# Designing a minibinder against CheW

The target was the chemotaxis protein CheW from Deferribacter.

Target sequence: MALKQFVVFSLLNEKYAIDIMKVDEIIRMMEITTIPKAEYFIEGIINLRGKVIPVIDLKKKFGLEPKEYDKYTRIMVVNIRDKKIGFIVDEVDEVMRIDEDDIDSTSTFTSNINDNFIIGVAKTEKGLIVIIDIEKVVSDEETAGLDIY

Starting binder: EIKLDKKNIILKEGGDRASADMKDPEGEEVGSVQLRIEDGKYYLAEADEDNNETRKEISKEEFKELYDEFKKLQ

All structures and binding effects described here came from computer prediction, not measurement.

## The N-terminal loop and first strand

Lys12Met/Glu38Asn/Glu53Tyr greatly weakened predicted binding, leaving no reliable bound model. The binder's Lys12 had hydrogen-bonded to the backbone of target Met21 and Val23 and formed a salt bridge with Asp24, which methionine cannot do. Both glutamates had only grazed target Arg49, so losing the lysine was the likeliest cause.

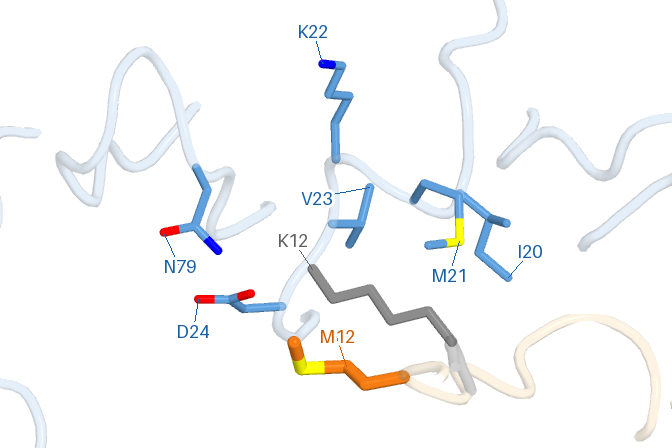
Lys12Met overlaid on the earlier pose near target Met21, Val23 and Asp24, with the old side chain gray, the new one orange and target residues blue. Dashes in these pictures mark polar contacts in a single prediction; some don't hold up in repeat predictions, and the text doesn't count them.

Gly14Glu/Ser19Gln yielded a binder predicted to grip about as firmly as the template, still the starting design. On the first strand, Gln19 reached where serine had not, lying against target Glu25 and hydrogen-bonding to the Ile26 backbone, yet this brought no net gain. Loop position 14 stayed out of contact.

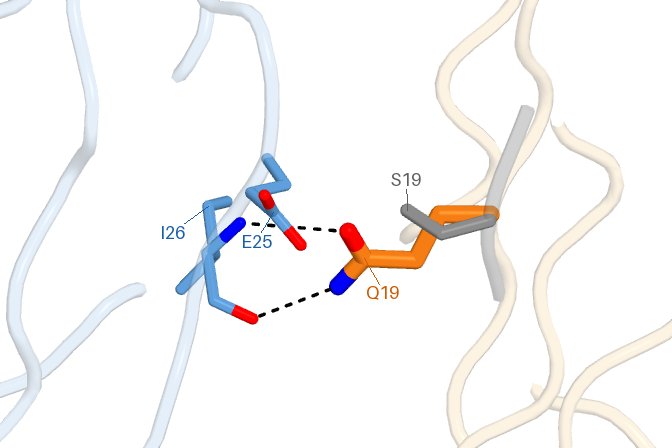
Ser19Gln beside target Glu25 and Ile26.

Once Arg17Phe/Ser19Gln was in the sequence, predicted affinity was higher, and this mutant became the template. Arg17 had paired with target Glu25 but also sat near the positive Arg49. Phe17 rested against Glu25 instead, and Gln19 again bonded to the Ile26 backbone. Since Gln19 had not helped in the previous mutant, relief of charge repulsion was a plausible explanation, although the two substitutions may have cooperated.

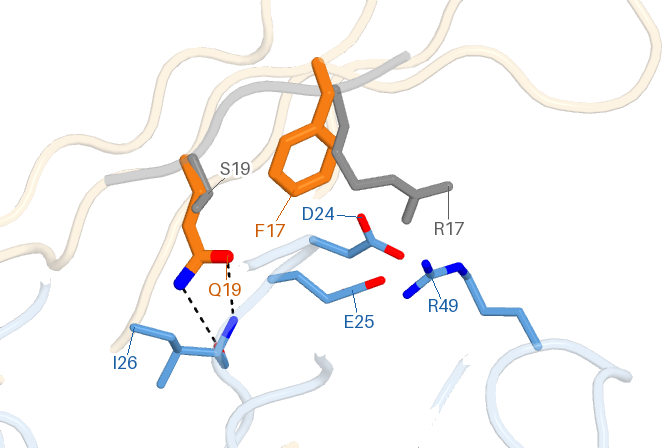
Arg17Phe/Ser19Gln with target Asp24, Glu25, Ile26 and Arg49.

## Around target Arg28 and Glu94

The Val30Leu/Asn51Asp variant performed worse than the template in the predictions. Asn51, on the fourth strand, had leaned on target Arg28, and in the starting model it also bonded to the backbone of Arg28 and Met29. Asp51 lost contact despite its complementary charge, perhaps because aspartate lacks the amide hydrogen-bond donor. Leu30 also gave up valine's marginal contact with Arg28.

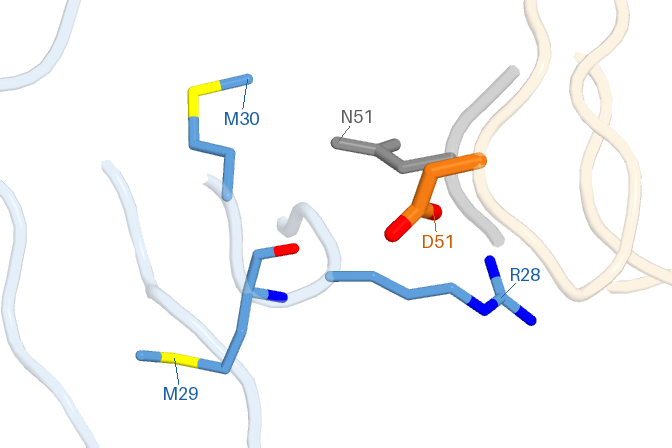
Asn51Asp near target Arg28, Met29 and Met30.

After Asn8Tyr/Glu29Asp/Val30Gln, the binder was expected to bind much as before. Tyr8 spread across target Ile26, Val92 and Glu94, far more surface than asparagine had reached. Asp29 kept the salt bridge to target Arg28 but not to Arg74, and Gln30 had no lasting contact. Gains and losses may have cancelled, and the template stayed.

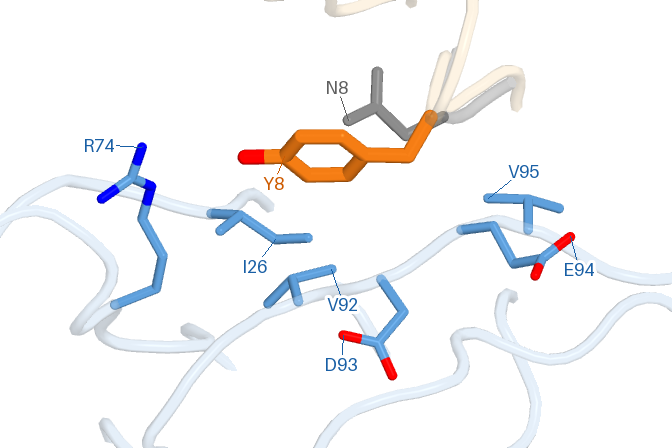
Asn8Tyr with target Ile26, Val92 and Glu94.

Asn8Tyr/Asn51Ile weakened modelled binding. This time Tyr8 lay against target Val92 and Asp93 and bonded to the Val92 backbone, while Ile51 contacted Arg28 and Met30. Tyr8 had been tolerated in the previous mutant, so suspicion fell on position 51, where hydrophobic bulk seemed a poor replacement for an amide.

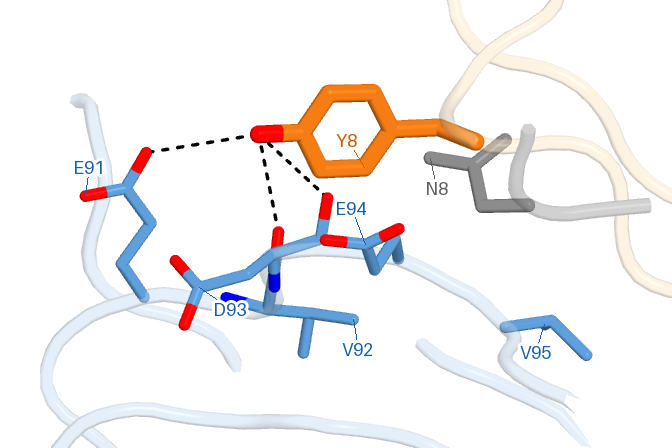
Asn8Tyr beside target Val92 and Asp93.

Ile10Val/Asn51Ser produced a binder with a looser predicted grip than the template's. The shorter Val10 kept target Ile26 but traded Ile20 for Val95, and Ser51 only brushed Arg28 and Met30. Binder Lys7 also lost its backbone hydrogen bond to target Val95. A new salt bridge from binder Glu13 to target Arg97 evidently did not compensate.

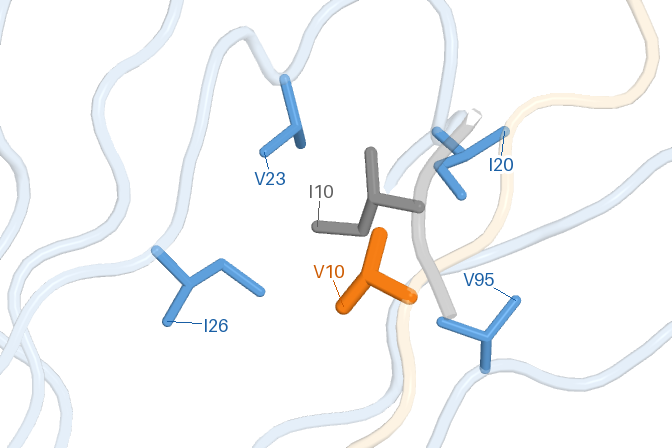
Ile10Val among target Ile20, Val23, Ile26 and Val95.

## The binder's loops and neighboring strands

With Lys12Ile/Asp48Tyr in place, predicted affinity was far lower, and no dependable complex emerged. Asp48 had been only fleetingly near target Arg28, whereas Lys12 had bonded to the backbone of target Met21 and Val23. As with methionine, a hydrophobic side chain here probably left those backbone groups without a partner.

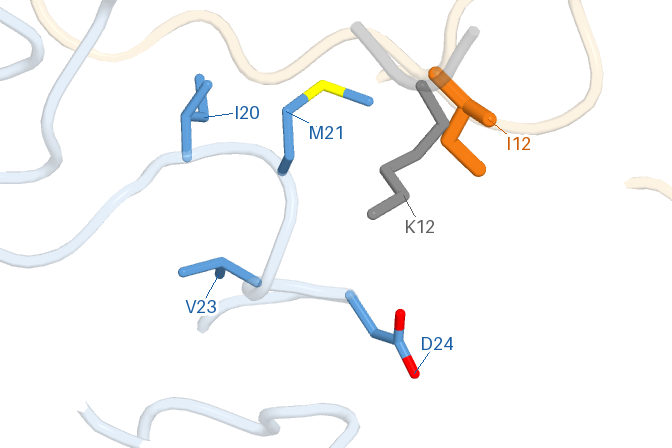
Lys12Ile overlaid on the earlier pose near target Met21, Val23 and Asp24.

The Gly15Gln/Glu29Asp/Ala47Ser variant outperformed the template in the predictions and replaced it. Asp29 now bridged both target Arg28 and Arg74, as glutamate had, while positions 15 and 47 remained out of contact. Elsewhere, binder Asp21 gained a salt bridge to Arg28, and binder Asn8 bonded to the backbone of target Glu94. The fit may have shifted subtly, but no single substitution could be credited.

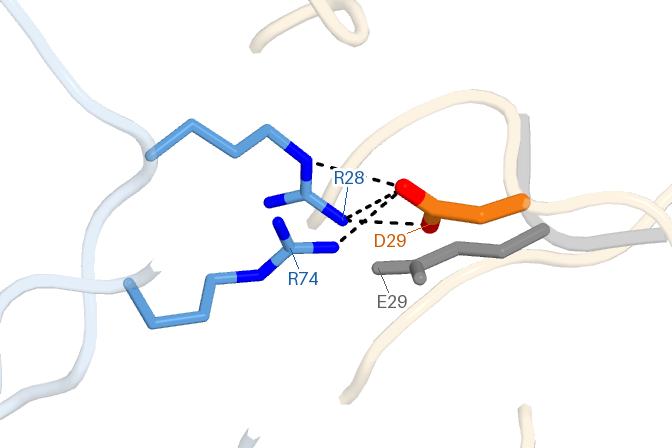
Glu29Asp with target Arg28 and Arg74.

After Asn8Ser/Ile37Leu, the binder was predicted to bind much more tightly, making this the new template. The contacts did not explain so large a gain. Ser8 gave up asparagine's bond to the target Glu94 backbone and only skimmed Val95, and second-strand position 37 had no lasting contact before or after. Binder Gln19 did settle against target Glu25.

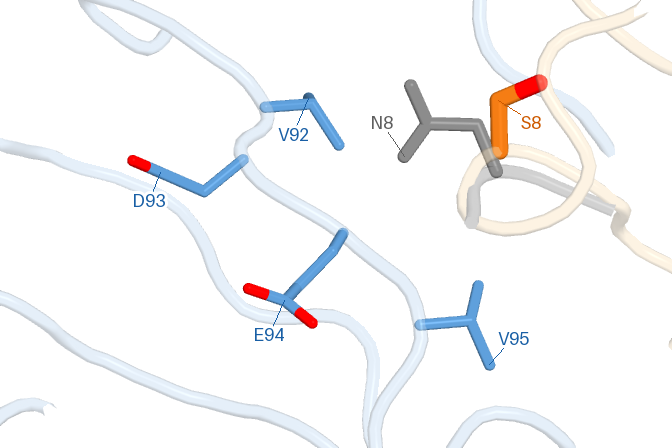
Asn8Ser near target Glu94 and Val95.

Ile10Met/Thr54Val left computed binding essentially unchanged and was not kept. Where isoleucine had contacted target Ile20 and Ile26, the flexible Met10 reached Ile20, Val23 and Glu25, apparently an even exchange. Position 54 remained off the interface.

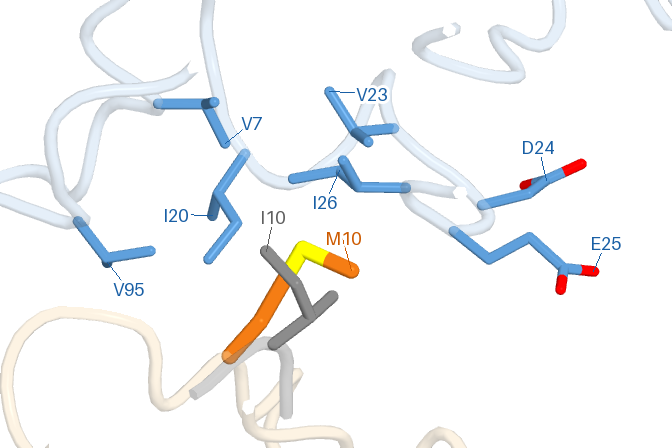
Ile10Met with target Ile20, Val23, Glu25 and Ile26.

Asp21Glu/Gly31Gln gave a binder whose modelled grip roughly matched the template's, so it was not adopted. Glu21 preserved the salt bridge to target Arg28. Gln31 lacked glycine's backbone hydrogen bond to that arginine, and binder Asp29 and Ser32 lost their links to it too, suggesting some redundancy in this network.

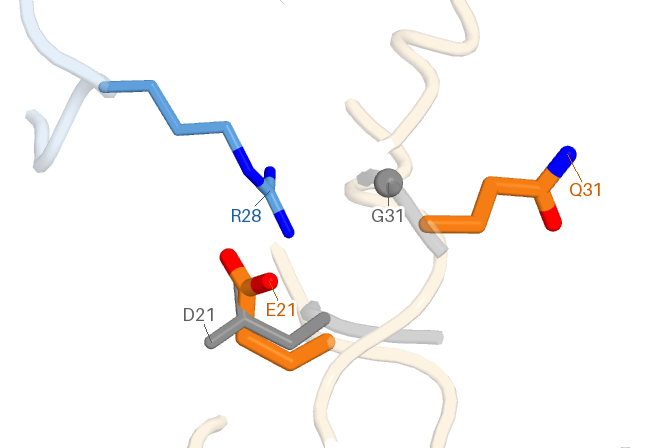
Asp21Glu/Gly31Gln around target Arg28.

Once Leu11Tyr/Glu28Asp was introduced, predicted affinity was about the same, and the template stood. Tyr11, like leucine, hardly reached target Gln5 and Ile20. The binder's shorter Asp28 lost the salt bridge to target Lys71, which therefore looked dispensable.

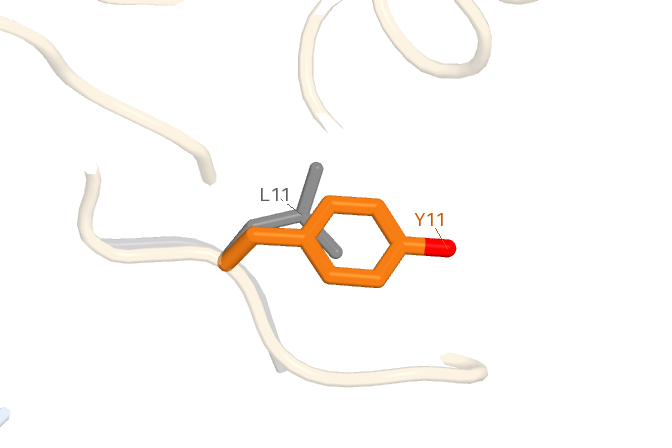
Leu11Tyr, with no target residue close enough to be drawn.

## The target surface from Ile20 to Arg28

The Lys12Arg/Phe17Tyr/Gln34Glu variant fared far worse than the template in the predictions. Arg12 kept the salt bridge to target Asp24, but bonded to that residue's backbone instead of those of Met21 and Val23, and approached the positive Lys84. Tyr17 lay on target Glu25 as phenylalanine had. Glu34 gained a salt bridge to target Arg49 but replaced a hydrogen bond to Glu25 with like-charge proximity. Positions 12 and 34 were both plausible culprits.

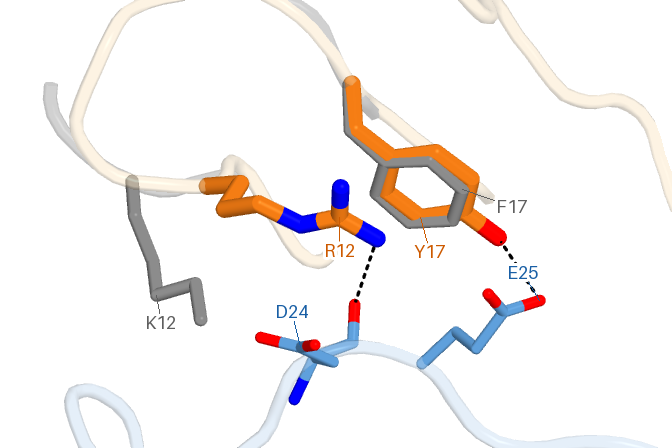
Lys12Arg/Phe17Tyr beside target Asp24 and Glu25, with the old binder overlaid on the new pose.

After Asp29Gly/Gly31Asp/Glu53Met, the binder was expected to bind much more loosely. Gly29 abandoned the salt bridges to target Arg28 and Arg74. Asp31 paired with Arg28 and Met53 lay against target Arg49, but binder Lys7 lost its hold on target Glu94 and Val95. The acid at 29 may have helped position the whole binder.

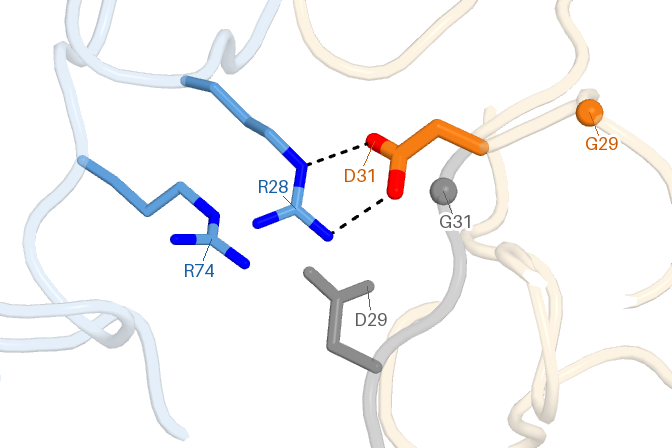
Asp29Gly/Gly31Asp with target Arg28 and Arg74.

Ile9Ala/Gly31Pro sharply weakened predicted binding. Position 9 was peripheral to target Ile20 and Val95 with either side chain. Pro31 lost glycine's backbone bond to target Arg28, while binder Asp21 and Asp29 lost their salt bridges. Because a mutant with glutamine at 31 had been tolerated, proline's distortion of the second strand seemed a likelier cause than the missing bond alone, though Ala9 may also have contributed.

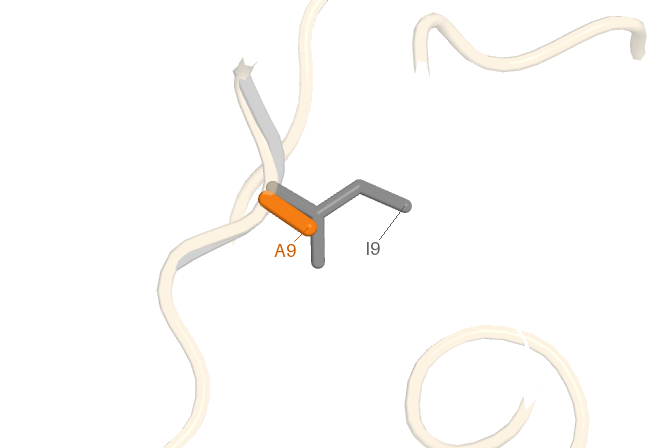
Ile9Ala, with no target residue near enough to be drawn.

## What CheW asks of a binder

The best design carried Asn8Ser/Gly15Gln/Arg17Phe/Ser19Gln/Glu29Asp/Ile37Leu/Ala47Ser. It had a confidently modelled interface and was predicted to bind far better than the start.

Final binder: EIKLDKKSIILKEGQDFAQADMKDPEGEDVGSVQLRLEDGKYYLAESDEDNNETRKEISKEEFKELYDEFKKLQ

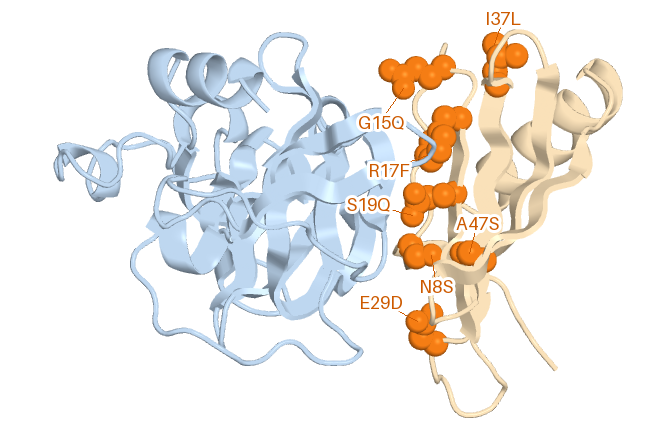
The final complex, with the target pale blue, the binder pale orange and side chains that differ from the start as orange spheres.

The predictions favored lysine at binder position 12, facing the backbone of target Met21 and Val23 and the charge of Asp24. Beside it, they favored a sizeable hydrophobic residue at 10 against target Ile20, and an intact backbone bond from Lys7 to target Val95. Target Glu25 and Ile26 suited neutral partners: Phe17 and the amides Gln19 and Gln34. Target Arg28 and Arg74 suited an acid at binder position 29, with another at 21 and Asn51 also engaging Arg28. Ser8 and Leu37 were worth keeping together, although the reason remained unclear.

The predictions argued against replacing Lys12, even with arginine, or Asn51, and against removing the acid at 29, placing an acid at 34 or putting proline at 31. Each of those warnings came from mutants with several substitutions, so the evidence was strongest for positions 12 and 51, where different replacements repeatedly accompanied a predicted loss.